# Editing a minibinder against a Vibrio cholerae agglutination protein

Our target is the agglutination protein from Vibrio cholerae.

Target sequence: MDLTLQQKQFLADHVDSASKTVVSYRKQYQIGQRTLLDLLNTENELFEARKDYLDARYAEQYAKYRVMNASGNLLDALRVDIPQEWTAKVEY

Starting binder: MSKKEIREKVEEILEENGVTDLSEEEKEKLIQILSQAVEEAEKNGDEEIAEEGIERVAELIKLIAEHKRRERAAANQ

Backbone model:
């Protein structure tokens, strides 16, 4: 098993967990059951988790790019579009 | 964006939403959120990450503003 793939899955799980906590804390804040600092700390944790996930994804794509650069493959540029996936865990 | 520009942007959004009573710690946490998004955008050459960070901070500030308006209304009753 590729250690990079294993690490990427772990980081994705952390983003998912942090995202769910943010959703819960926002609701709790709105009804007065959560302090603003608790909410803000959770929001920061989510950003850190997303950053770590993006760093792992870019590292994976960079490794692929270096292998494929010797062959001149142009298709990988379309697979590096991260913003949509970065926000795709949101269920409204 | 420099650290100064990030702080100014957060303060601009706070002012636009009428939020004037955050502690320095609370304000610094908002600045940290945007700072992380800007840093990641610059690292990856992807301006959309920074734009999304601004949108998320604005959304969060709107949520804070709404809650504080409810608190003020309750205190005046």
């Amino acid at each position: 098993m590729d250690l990079t793939l294993q690490q990427k899955q772990f980081l994705a799980d952390h983003v998912d967990s942090a995202s769910k906590t943010v959703v819960s804390y926002r609701k709790q804040y709105q009804i007065g059951q959560r302090t603003l600092l608790d909410l803000l700390n959770t929001e920061n944790e989510l950003f850190e988790a997303r950053k770590d996930y993006l760093d792992a994804r870019y590292a994976e794509q960079y490794a692929k790019y270096r292998v494929m650069n010797a062959s001149g493959n142009l298709l990988d540029a379309l697979r590096v579009d991260i913003p949509q996936e970065w926000t795709a865990k949101v269920e409204y | 964006m420099s650290k100064k520009e990030i702080r100014e942007k957060v303060e601009e959004i706070l002012e636009e939403n009428g939020v004037t009573d955050l502690s320095e710690e609370e304000k610094e946490k908002l600045i940290q959120i945007l700072s992380q998004a800007v840093e990641e955008a610059e690292k990856n050459g992807d301006e959309e990450i920074a734009e999304e960070g601004i949108e998320r901070v604005a959304e969060l500030i709107k949520l804070i503003a709404e809650h504080k308006r409810r608190e003020r209304a309750a205190a005046n009753q």

Every structure and every shift in binding here comes from computation, with nothing measured.

## Asn44Tyr and Glu48Ser

We begin with binder Asn44, which lies in helix 2 against target Tyr58, and binder Glu48 in helix 3, which has no lasting target contact.

Predicted affinity rises, and this mutant becomes the parent, the design we edit next. Tyr44 covers target Leu54, Asp55 and Tyr58 and hydrogen-bonds to Asp55, while Ser48 stays clear. The broad ring probably helps, though the edits are not tested separately.

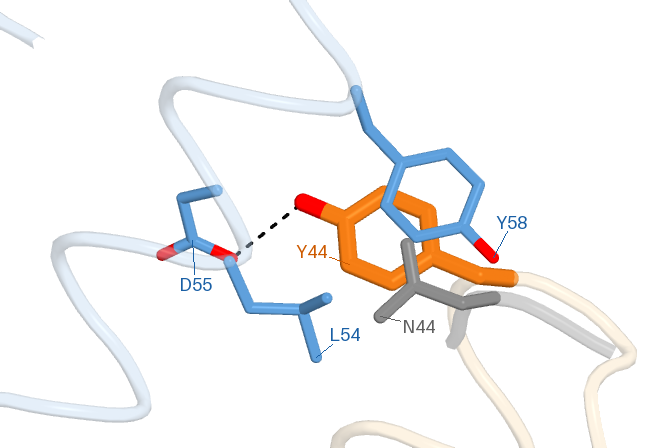
Asn44Tyr, with the old side chain gray, the new one orange, and target Leu54, Asp55 and Tyr58 blue. Here and below, any dashes link polar atoms that lie close in one sampled model; only those that persist from model to model count as bonds in the text.

## Arg56Lys and Leu63Ile

In helix 3, binder Arg56 sits near the similarly charged target Arg50, and binder Leu63 meets target Arg26, Tyr29 and Gln30.

Computed binding holds steady, so we keep the parent. Lys56 preserves the likely repulsion. Ile63 loses target Gln30, perhaps offset by a hydrogen bond from binder His67 to the target's Tyr29 backbone.

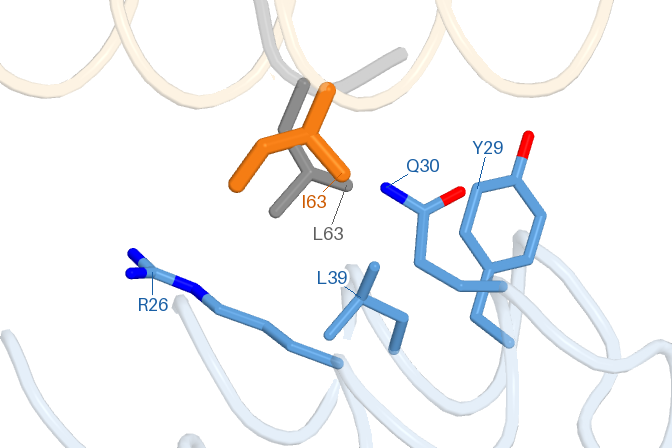
Leu63Ile beside target Arg26, Tyr29, Gln30 and Leu39.

## Gly45Val and Glu52Gln

Binder Gly45 occupies a loop without steady target contact, while binder Glu52 forms a salt bridge with target Arg50.

This mutant is far inferior by the score. The bridge disappears and the binder shifts. Val45 finds no partner, but may strain a turn that needs glycine's flexibility.

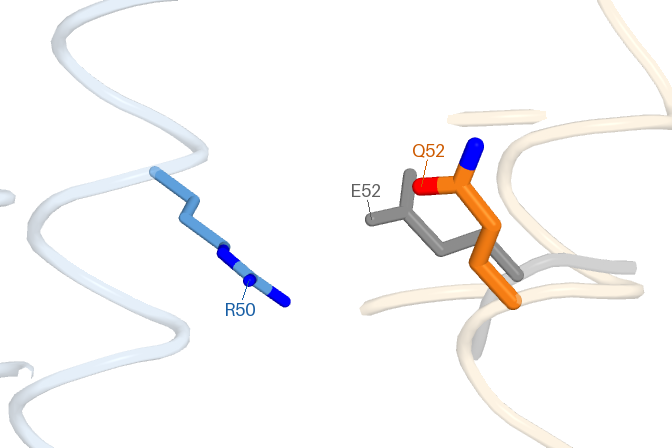
Glu52Gln near target Arg50.

## Glu40Gly and Glu52Lys

Now consider two binder acids. Glu40 rests on target Lys51 near the negative Asp55, and Glu52 pairs with target Arg50.

The calculation has no real preference, and the parent stays. Lys52 meets target Tyr92, Gly40 grazes it, and binder Arg56 pairs with target Glu91. These gains may balance the losses.

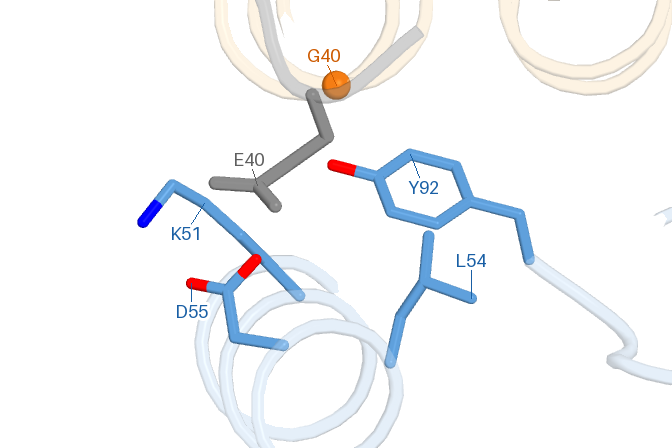
Glu40Gly with target Lys51, Leu54, Asp55 and Tyr92.

## Gln32Asn and Leu63Phe

Binder Gln32, in helix 2, touches the target's Asn44, and binder Leu63 lies against target Arg26, Tyr29 and Gln30.

The pair is favored by the calculation, and we carry both forward. Asn32 hydrogen-bonds to target Asn44, while Phe63 keeps leucine's partners and adds target Leu39. The ring plausibly fills this patch better, though either edit could contribute.

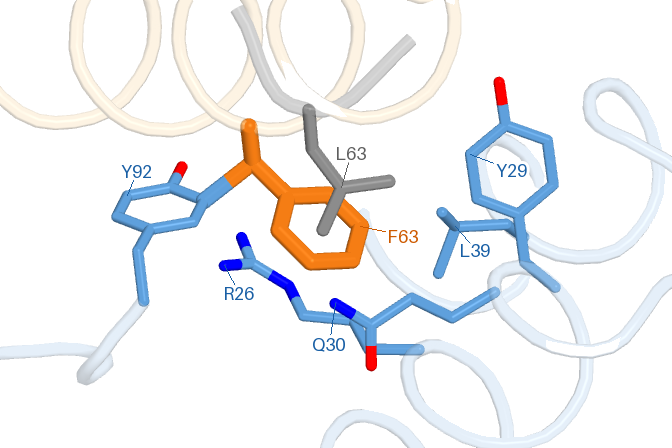
Leu63Phe among target Arg26, Tyr29, Gln30 and Leu39.

## Glu26Tyr, Lys43Phe and Phe63Tyr

In the parent, Glu26 contacts target Leu36 and Leu40, Lys43 pairs with target Asp55, and Phe63 fills the patch we just met.

Predicted affinity falls sharply. The binder moves, Phe43 loses the salt bridge, and Tyr63 leaves target Tyr29 and Leu39, although Tyr26 adds target Leu37. Both the missing charge and a hydroxyl in a partly greasy site could be costly.

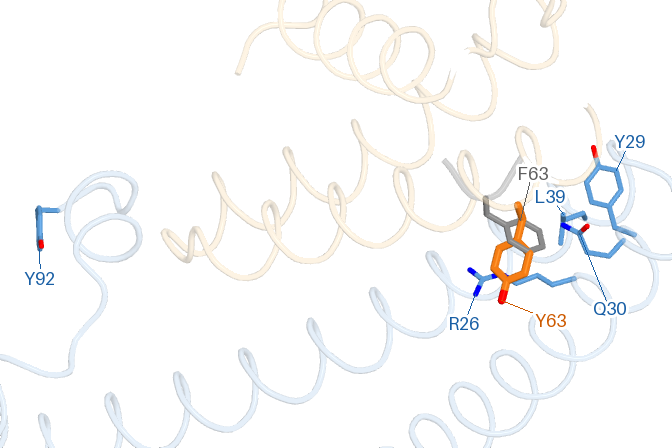
Phe63Tyr with target Arg26, Tyr29, Gln30 and Leu39.

## Glu25Gln and Glu39Ile

Along binder helix 2, Glu25 leans on target Leu37, and Glu39 only brushes target Lys51.

By the model, this mutant is about as likely to bind, and we leave it behind. Gln25 keeps the leucine contact and Ile39 has no steady partner, suggesting that neither charge matters much.

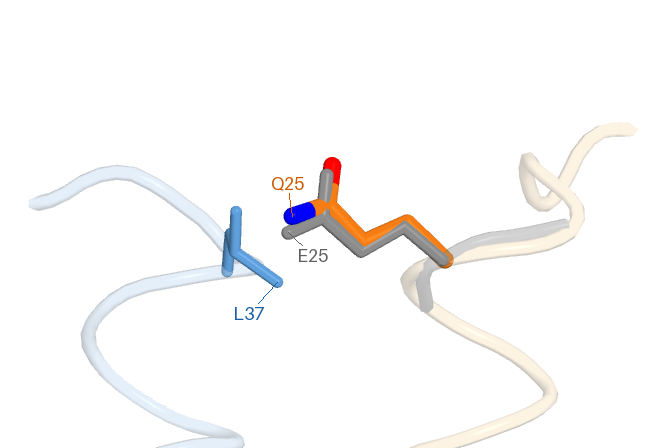
Glu25Gln beside target Leu37.

## Ile33Val and Glu40Phe

Binder Ile33 nestles against target Glu43, Asn44 and Phe47, while binder Glu40 touches target Lys51 and Leu54.

Computed binding goes down steeply. Val33 loses target Glu43, yet Phe40 spreads across target Lys51, Leu54, Asp55, Tyr58 and Trp86. Binder Ile49 loses target Leu54, so the ring may displace its neighbors, but the smaller valine could also be responsible.

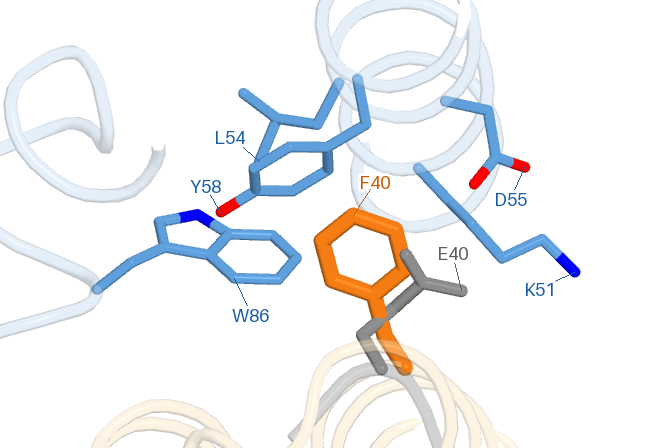
Glu40Phe among target Lys51, Leu54, Asp55, Tyr58 and Trp86.

## Tyr44Phe and Leu60Gln

Recall that binder Tyr44 touches target Tyr58 and hydrogen-bonds to Asp55. Binder Leu60, in helix 3, contacts target Glu43.

The mutant is inferior by the score. Both new residues keep those partners, but Phe44 cannot make the hydrogen bond. That suggests the hydroxyl is useful, although making position 60 polar may also cost something.

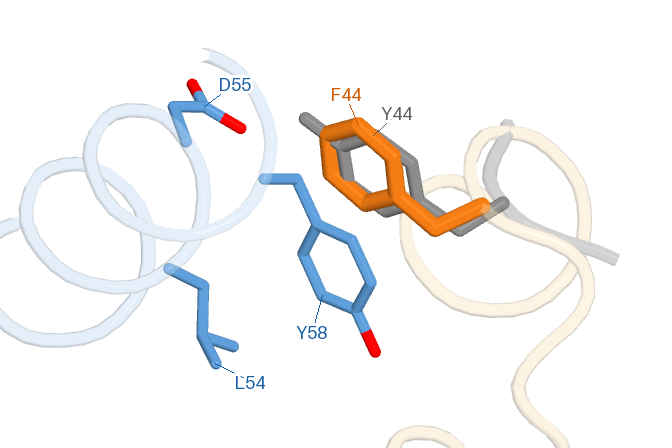
Tyr44Phe beside target Leu54, Asp55 and Tyr58.

## Lys29Ile and Asn32Ser

Binder Lys29 lies across target Leu37 and Leu40 and hydrogen-bonds to target Asn41 and Asn44. Binder Asn32 also bonds to that Asn44.

Predicted affinity hardly moves, so the parent remains. Ile29 retains only target Leu40, and Ser32 skims target Asn44. Binder Gln36 gains a hydrogen bond to that asparagine, possibly compensating.

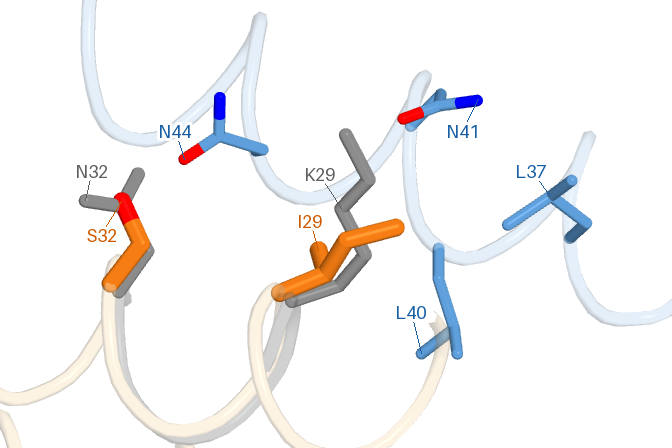
Lys29Ile and Asn32Ser with target Leu37, Leu40, Asn41 and Asn44.

## Ile31Val, Gln36Ile and Ala37Pro

All three sit in binder helix 2. Ile31 has no steady target partner, Gln36 grazes target Asn44, Phe47, Glu48 and Lys51, and Ala37 touches target Trp86.

Computed binding goes up, giving us a new parent. Ile36 settles against target Phe47, Glu48 and Lys51, and binder Pro37 and Val57 also reach Phe47, while Val31 stays clear. Proline usually strains a helix, but nonpolar packing around this ring may outweigh that.

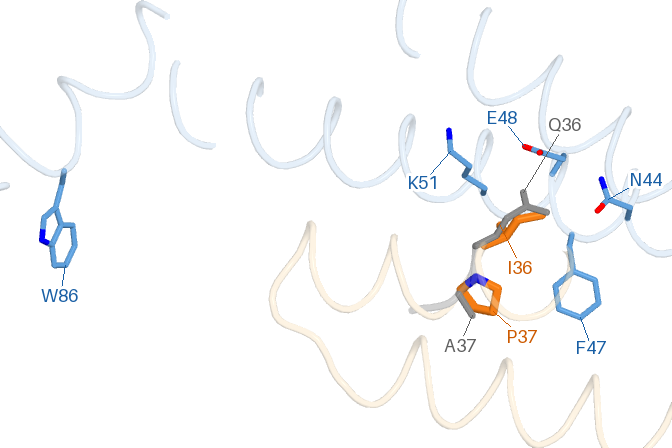
Gln36Ile and Ala37Pro near target Phe47, Glu48, Lys51 and Trp86.

## Ile36Lys, Pro37Ala and Glu59Ser

Binder Ile36 and Pro37 both touch target Phe47, while binder Glu59, in helix 3, pairs with target Arg26.

By the model, this mutant is less likely to bind. Lys36 still meets target Phe47 and gains a salt bridge to target Glu48, but Ala37 and Ser59 lose their partners. The new bridge apparently cannot repay the lost packing and charge pairing.

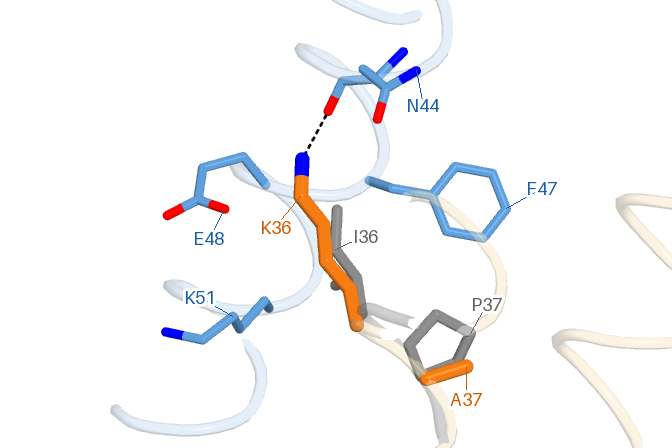
Ile36Lys and Pro37Ala with target Asn44, Phe47, Glu48 and Lys51.

## Glu26Ile and Glu40Trp

Binder Glu26 spans target Leu36, Leu37 and Leu40, and binder Glu40 now forms a salt bridge with target Lys51.

The calculation disfavors this pair. Ile26 keeps those leucines, and Trp40 touches target Lys51 and Leu54 without the bridge. Binder Lys43 and Ile49 lose target Asp55 and Leu54, respectively, again suggesting crowding by a large ring.

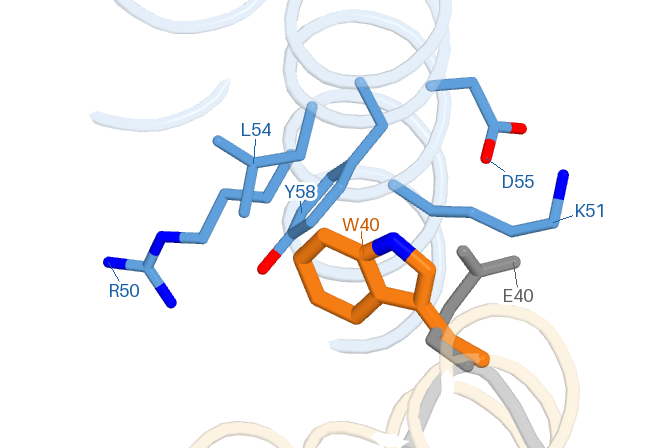
Glu40Trp among target Arg50, Lys51, Leu54, Asp55 and Tyr58.

## Glu25Gln and Lys29Glu

Binder Glu25 touches target Leu37, while binder Lys29 rests on target Leu40 and hydrogen-bonds to Asn41.

The mutant roughly ties by the score, and we retain the parent. Both leucine contacts survive, though the hydrogen bond goes. Position 29 seems largely indifferent to charge.

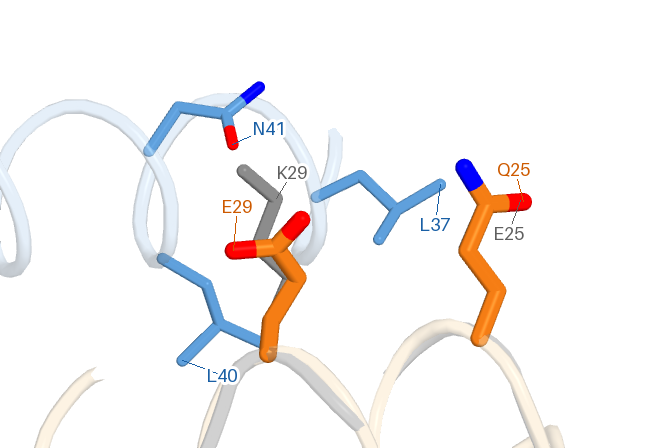
Lys29Glu and Glu25Gln near target Leu37, Leu40 and Asn41, with the old binder overlaid on the new pose.

## Leu30Lys and Gly53Ser

Binder Leu30, in helix 2, sits against target Leu40. Binder Gly53, in helix 3, just reaches target Phe47.

Predicted affinity falls a long way. The model cannot place this mutant reliably, so we have no contacts to interpret. Burying a charge or crowding the glycine's space might disrupt the interface or the fold.

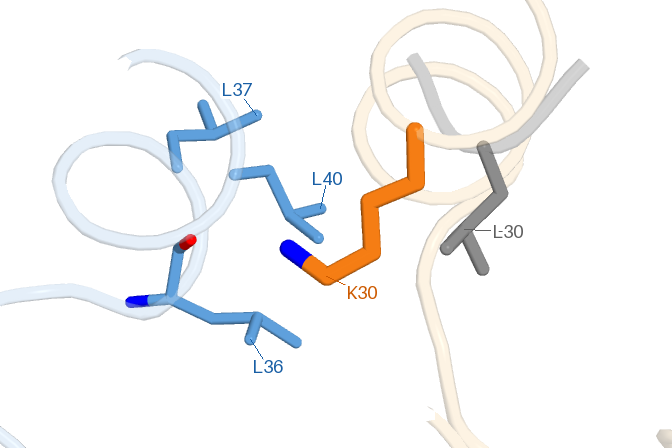
Leu30Lys near target Leu36, Leu37 and Leu40, with the mutant overlaid on the parent's pose.

## Leu22Val, Ile64Phe and Lys68Phe

The binder's loop residue Leu22 grazes target Leu36. In binder helix 3, Ile64 rests on that leucine and Lys68 brushes target Tyr29.

Computed binding goes down, and the parent stands. Val22 still grazes target Leu36, both new rings contact it, and Phe64 adds target Tyr29. These contacts do not explain the decline.

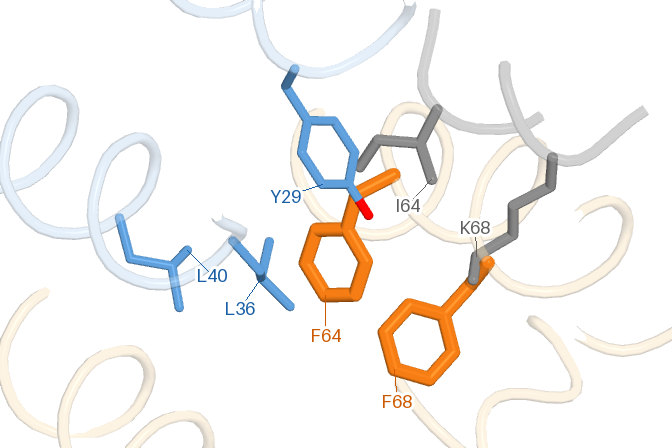
Ile64Phe and Lys68Phe beside target Tyr29, Leu36 and Leu40.

## What this target wants

Our best design carries Ile31Val, Gln32Asn, Gln36Ile, Ala37Pro, Asn44Tyr, Glu48Ser and Leu63Phe. It is far superior to the start by the score, with a confidently predicted interface.

Final binder: MSKKEIREKVEEILEENGVTDLSEEEKEKLVNILSIPVEEAEKYGDESIAEEGIERVAELIKFIAEHKRRERAAANQ

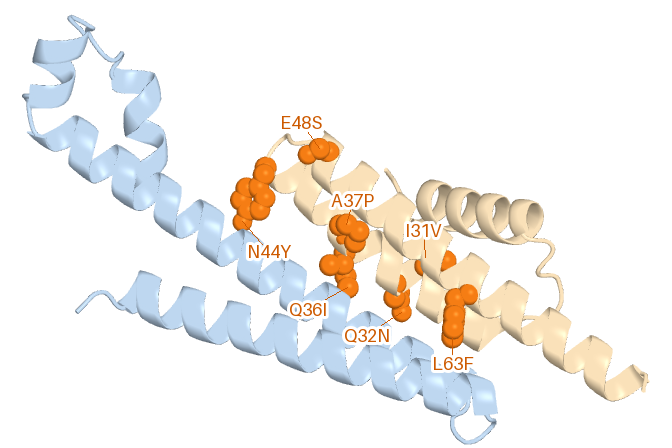
The final complex, with the target pale blue, the binder pale orange, and side chains that differ from the start as orange spheres.

The predictions favor two binder helices covering the target's exposed nonpolar side chains, though grouped edits leave each residue's role an inference. Binder Ile33, Ile36, Pro37 and Val57 surround target Phe47, while binder Leu30 and Ile64 cover target Leu40 and Leu36. Rings suit the two ends: Tyr44 by target Asp55 and Tyr58, and Phe63 by target Tyr29 and Leu39. Binder Glu40, Lys43 and Glu59 supply opposite charges for target Lys51, Asp55 and Arg26, respectively.

Binder positions 25 and 29 appear tolerant. The calculation disfavors mutants with large rings at 40, lysine at 30, valine at loop position 45, or no hydroxyl on the ring at 44. Extra contacts alone do not ensure higher predicted affinity.